Client: Which surface of the HTH-type transcriptional regulator immR, from Bacillota, does my 70-residue minibinder cover?

The target sequence is MNILRELRTKKGVYQKDVAKYLGVDRTTYVKYERGDSEPSIDIIKKLANYFDVTVDFLVGEEKKANTLDEQLSGIEFALYGEIHDLTDDEKQDILSYVKFKKSQRQE

The starting binder is SNNIIEARIEVDGQIIDLVFDEYGVSAYREGEERPAARLEYSDYPELARFSRAQRKAILALLAIDEVLNQ

Consultant: It covers mainly the target's C-terminal helices, where nonpolar residues such as I75, L79, I94, Y97 and V98 lie among charged ones such as E82, K102 and R105. The binder meets them with its second helix, part of its first, and its strands. All structures and binding effects here are computed estimates, untested by experiment.

Client: Is the binder swap L62I tolerated without loss of affinity?

Consultant: Yes, with predicted affinity unchanged. L62, in the second helix, only grazes the target's Y97, V98, K101 and R105, and isoleucine still grazes Y97 and K101. The starting design remains the incumbent, the best so far and the basis for the next mutant.

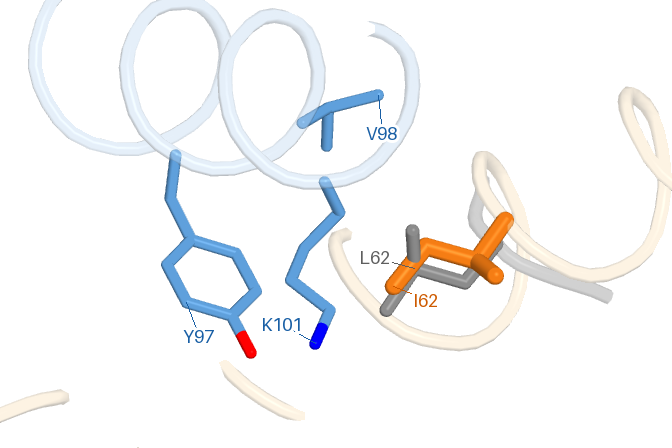
L62I beside target Y97, V98 and K101, with the old side chain gray, the new one orange and target residues blue. Each close-up shows one of several predicted models, with close polar atoms joined by dashes; the text goes by what most predictions agree on, which may be fewer bonds.

Client: What's D17L likely to do to binding?

Consultant: Likely nothing. Neither aspartate nor leucine at this second-strand position keeps a steady hold on the target. Binder L62 gains a backbone hydrogen bond to target R105, without evident benefit.

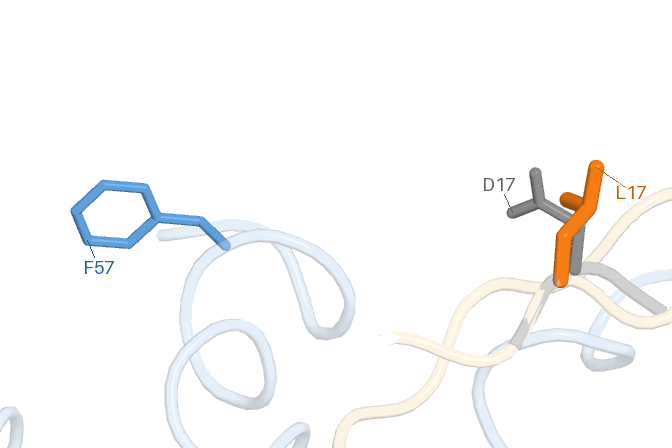
D17L, shown with target F57.

Client: Does the F50V mutant gain or lose affinity against the incumbent?

Consultant: Neither; predicted affinity is conserved. The loop residue F50 rests on target D93 and Y97, which the smaller valine no longer reaches. Binder I5 also leaves target L79, while L62 gains that bond to R105. The ring's contacts appear dispensable here.

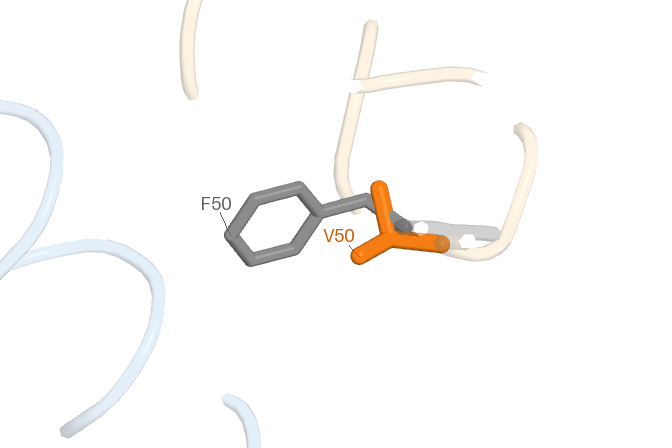
F50V, with the old binder laid onto the new pose and no target residue close enough to draw.

Client: Can the binder take A53M without losing affinity?

Consultant: No, the prediction is a loss. A53, in the second helix, sits against target I83, whereas methionine contacts L79 instead. A small side chain may fit this spot better, so alanine stays.

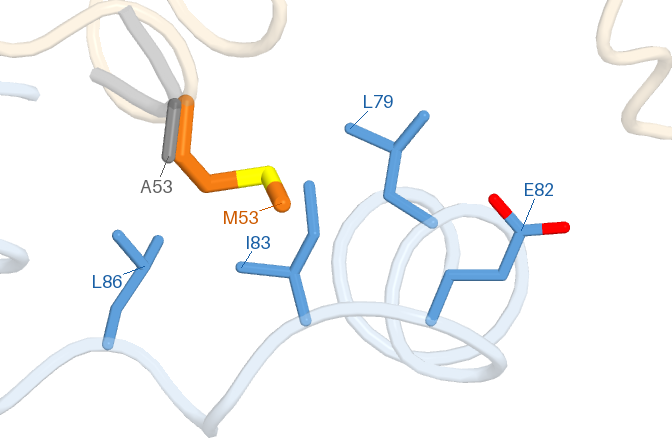
A53M among target L79, E82, I83 and L86.

Client: How is E66A likely to affect binding?

Consultant: Probably not at all. E66, near the end of the second helix, just brushes target R105, so alanine has little to give up when it loses touch.

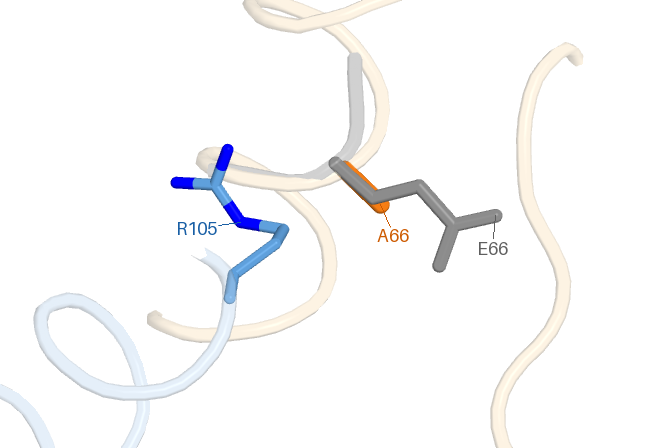
E66A near target R105.

Client: Does I4L gain or lose affinity?

Consultant: Neither, in the model. This loop position has no lasting target contact with either isomer.

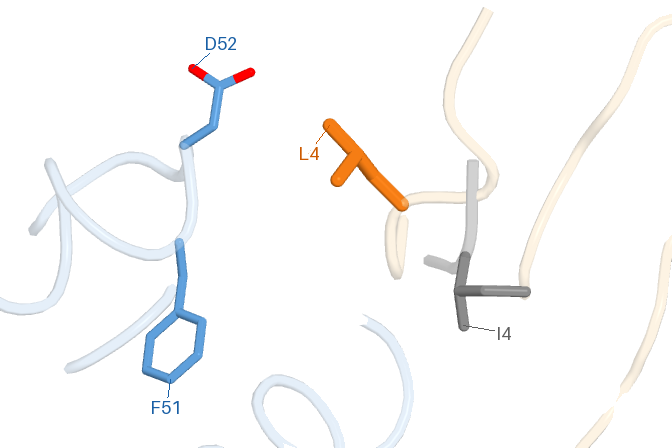
I4L, shown with target F51 and D52.

Client: Is D17E tolerated?

Consultant: Yes, computed affinity holds steady. The longer acid finds no stable partner on the target either. A salt bridge appears between binder R8 and target E62, but brings no clear advantage.

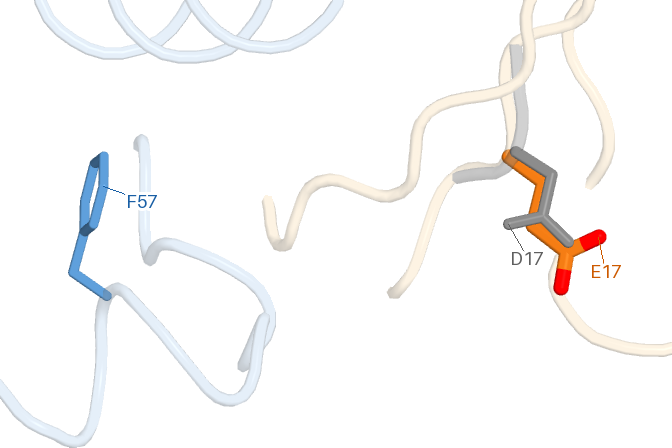
D17E, shown with target F57.

Client: What should I expect from A7L?

Consultant: Likely no change in binding. A7, in the first strand, skims target A78 and L79, while leucine settles against I75 and A78. Binder K56 and I64 also pick up target L79 and Q71, respectively. The contacts don't explain why this extra packing earns nothing, and the start is still the incumbent.

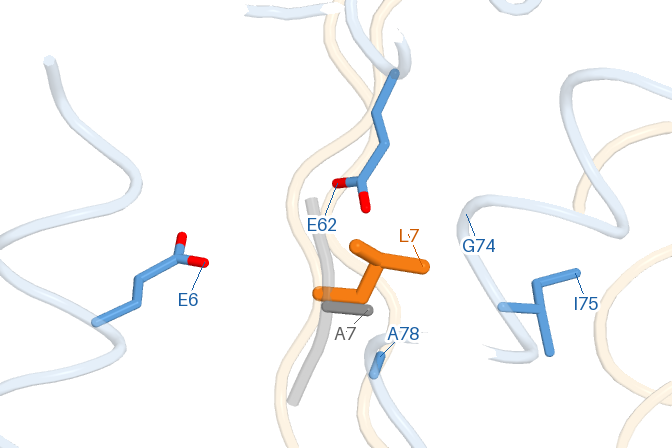
A7L with target E6, E62, G74, I75 and A78, the old binder laid onto the new pose.

Client: Explain whether A57I gains or loses affinity against the incumbent.

Consultant: It gains predicted affinity. Alanine, in the second helix, hardly reaches target L72, I83 and I94, but isoleucine presses against I75, I83 and I94. Binder L18 also meets target I75, and K56 meets L79. The larger nonpolar side chain probably fills spare room in a hydrophobic patch. This mutant becomes the incumbent.

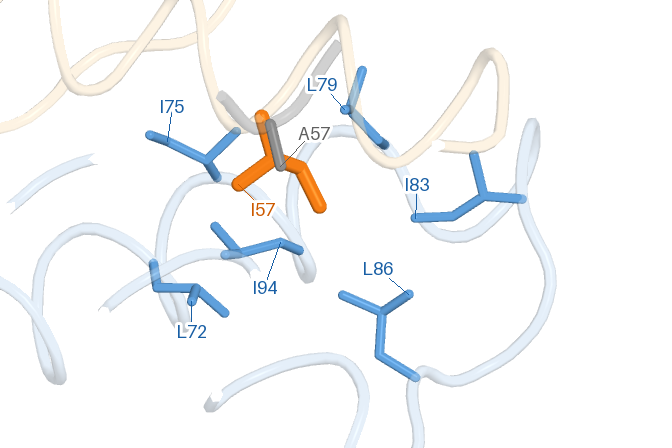
A57I among target L72, I75, L79, I83, L86 and I94.

Client: Is L61V tolerated on that background?

Consultant: No, predicted affinity falls sharply. L61, in the second helix, nestles among target Q71, L72, I75 and V98, and valine keeps only V98. Binder L62 gains target K101, but the new L18 and K56 contacts go, as does a backbone hydrogen bond between binder E10 and target A65. Valine seems too short for this pocket, so leucine stays.

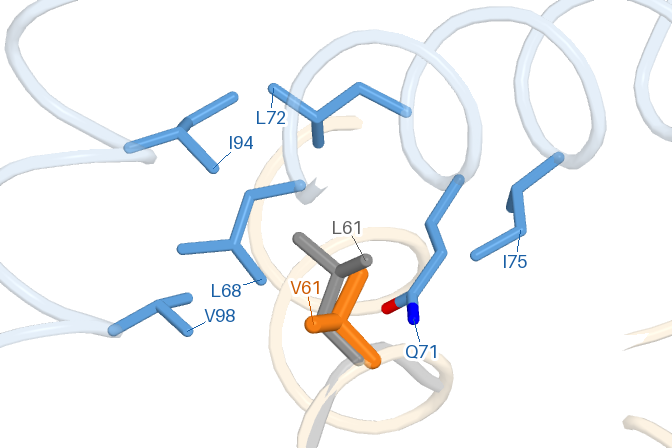
L61V among target L68, Q71, L72, I75, I94 and V98.

Client: What's E66D likely to do to binding?

Consultant: Likely nothing. Aspartate turns a glancing contact with target R105 into a salt bridge, and binder L62 trades target V98 for R105. At the interface's edge, competition from water may leave that charge pair worth little.

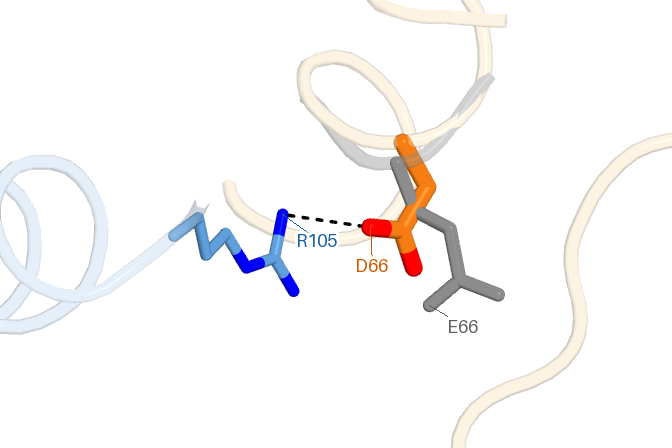
E66D near target R105.

Client: Does E66N gain or lose affinity?

Consultant: Neither; it is predicted to match the incumbent. Neutral asparagine hydrogen-bonds to target R105, which glutamate only brushes, so a negative charge seems unnecessary here.

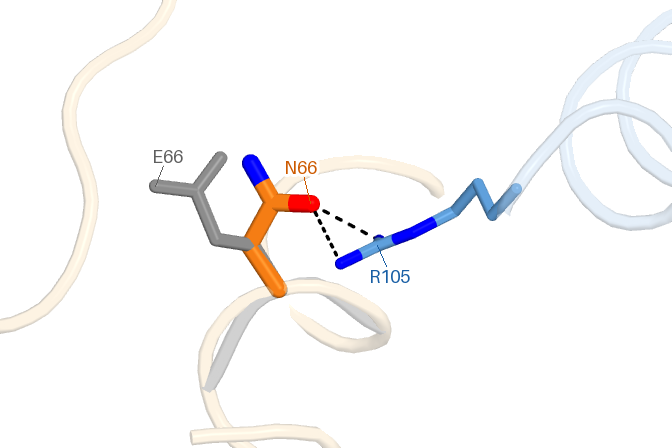
E66N near target R105, with the old binder laid onto the new pose.

Client: Is L61F tolerated without loss of affinity?

Consultant: No, modelled affinity drops, though less than with valine. Phenylalanine keeps leucine's partners and adds target I94 and L95. Binder A7 gains target A78 and L79, and E46 pairs with K101. However, binder I5 leaves target L79 and E82, and E10 loses its backbone bond to A65. The bulky ring may disturb how the first strand sits. The incumbent is still A57I.

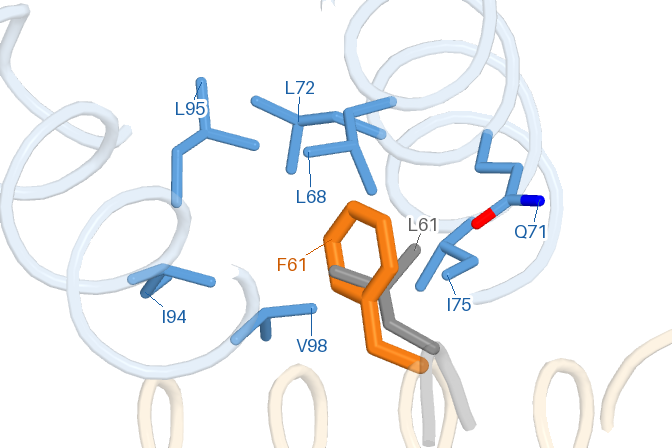
L61F among target L68, Q71, L72, I75, I94, L95 and V98.

Client: What is R49Q likely to do?

Consultant: Likely enhance binding. R49, in the first helix, only grazes target D93, and glutamine has no steady contact. Binder Q54 regains a grip it has in the starting design, lying against target E90 and hydrogen-bonding to its backbone. Meanwhile, binder F50, K56 and I57 lose target I94, L79 and I75, respectively. Any benefit seems indirect, and the contacts don't settle its cause. The incumbent is now A57I+R49Q.

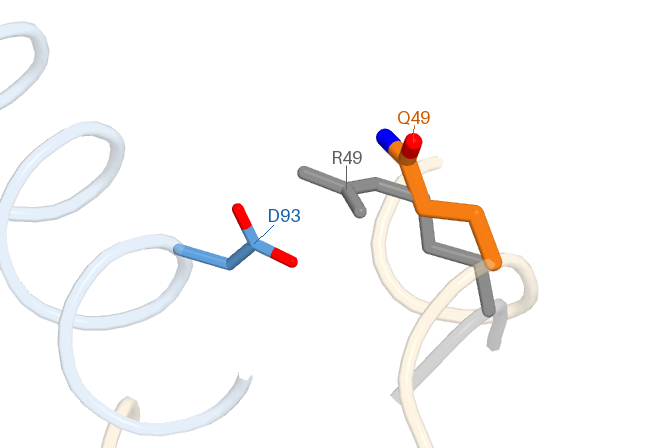
R49Q near target D93.

Client: Does E66R gain or lose against that incumbent?

Consultant: Neither; computed affinity is conserved. Arginine gives up the faint contact with target R105, and binder I9 gains target A65. Even reversing the charge makes little difference, which fits a peripheral position.

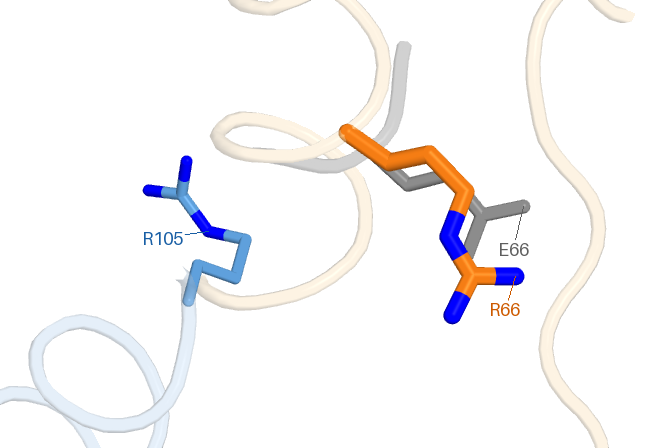
E66R near target R105.

Client: Can the binder accept L47I without losing affinity?

Consultant: No, it is expected to bind more weakly. Both isomers lie against target Y97 from the first helix, but the neighbors rearrange. Binder F50 moves from target Y97 to I94, and Q54 loses its hold on E90. Salt bridges from binder E46 to target K101 and from K56 to E82 don't compensate. Isoleucine branches closer to the backbone, which may upset local packing, so leucine stays.

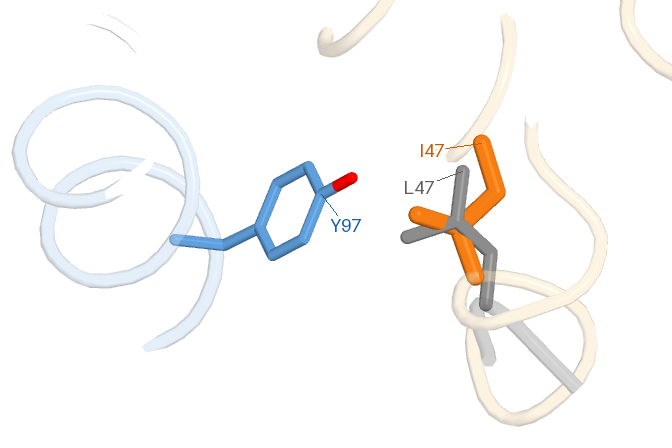
L47I beside target Y97.

Client: What's K56M likely to do to binding?

Consultant: Likely strengthen it. In the incumbent, this second-helix lysine lacks its original salt bridge to target E82 and just skims I83. Methionine rests firmly on I83, plausibly because an uncharged chain suits that greasy neighbor. Binder I9 also gains target I75, and R52 hydrogen-bonds to the backbone of target E82. The swap is carried forward.

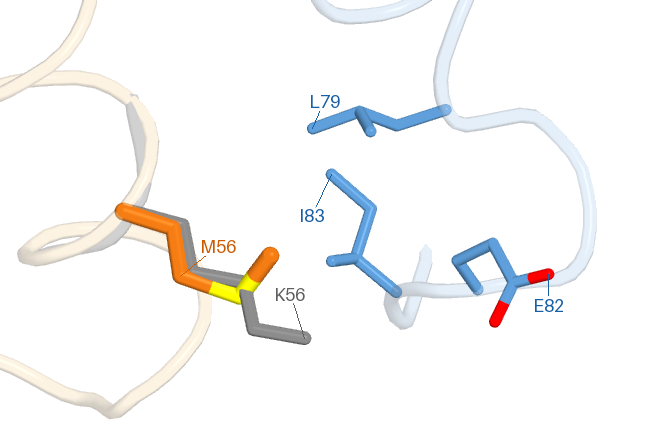
K56M beside target L79, E82 and I83.

Client: Explain whether F20R gains or loses affinity against the incumbent.

Consultant: It loses a great deal of predicted affinity. F20, in the second strand, covers target L79. Arginine instead forms a salt bridge with E82, and the pose shifts. Binder E10 and D12 pick up contacts along target K64 to N66, but the contacts just gained by I9, R52 and M56 disappear. Nonpolar cover for L79 probably helps hold the binder in place, so phenylalanine stays.

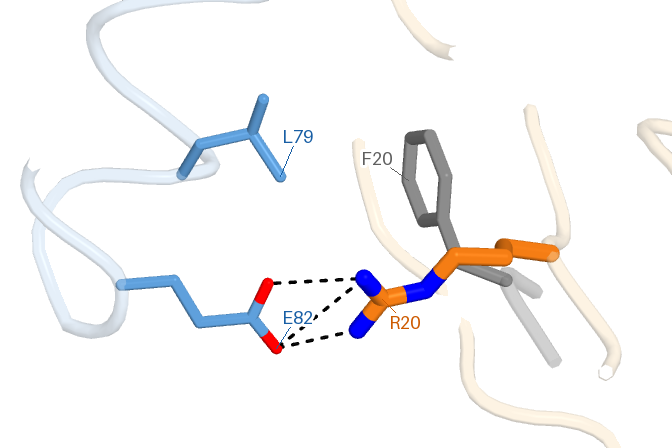
F20R beside target L79 and E82.

Client: Which design is best overall?

Consultant: A57I+R49Q+K56M, which has a confidently modelled interface and is predicted to bind far better than the start.

Its sequence is SNNIIEARIEVDGQIIDLVFDEYGVSAYREGEERPAARLEYSDYPELAQFSRAQRMIILALLAIDEVLNQ

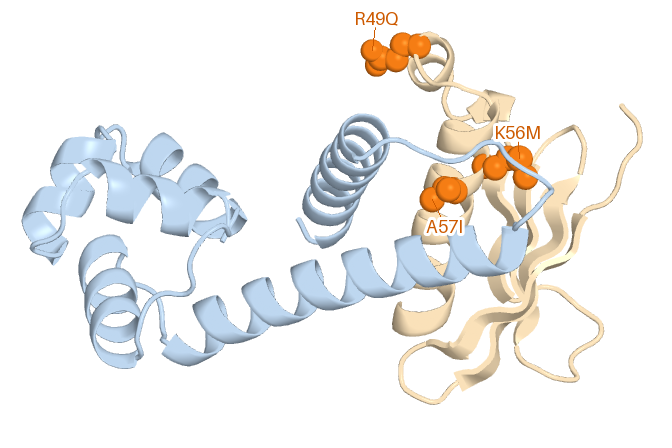
The final complex, with the target pale blue, the binder pale orange and side chains that differ from the start as orange spheres.

Client: So what does this target want from a binder?

Consultant: The predictions favor well-fitted nonpolar side chains, chiefly along the binder's second helix. They favor leucine at 61, among target L68, Q71, L72, I75 and V98; isoleucine at 57, against L86 and I94; and methionine at 56 with a small alanine at 53, both on I83. Beyond that helix, they favor phenylalanine at 20 over target L79, leucine at 47 against Y97, and glutamine over arginine at 49.

Binder Q54 bonds to target E90, D65 pairs with K102 and R105, and I58 lies on I94, Y97 and V98, though no mutant tests those positions directly. Binder positions 4, 7, 17, 50, 62 and 66 tolerate the swaps tried, and added polar bonds at 66 bring no predicted gain. The models argue against shrinking or enlarging L61, adding bulk at 53, putting isoleucine at 47, or trading the nonpolar contact of F20 for a salt bridge.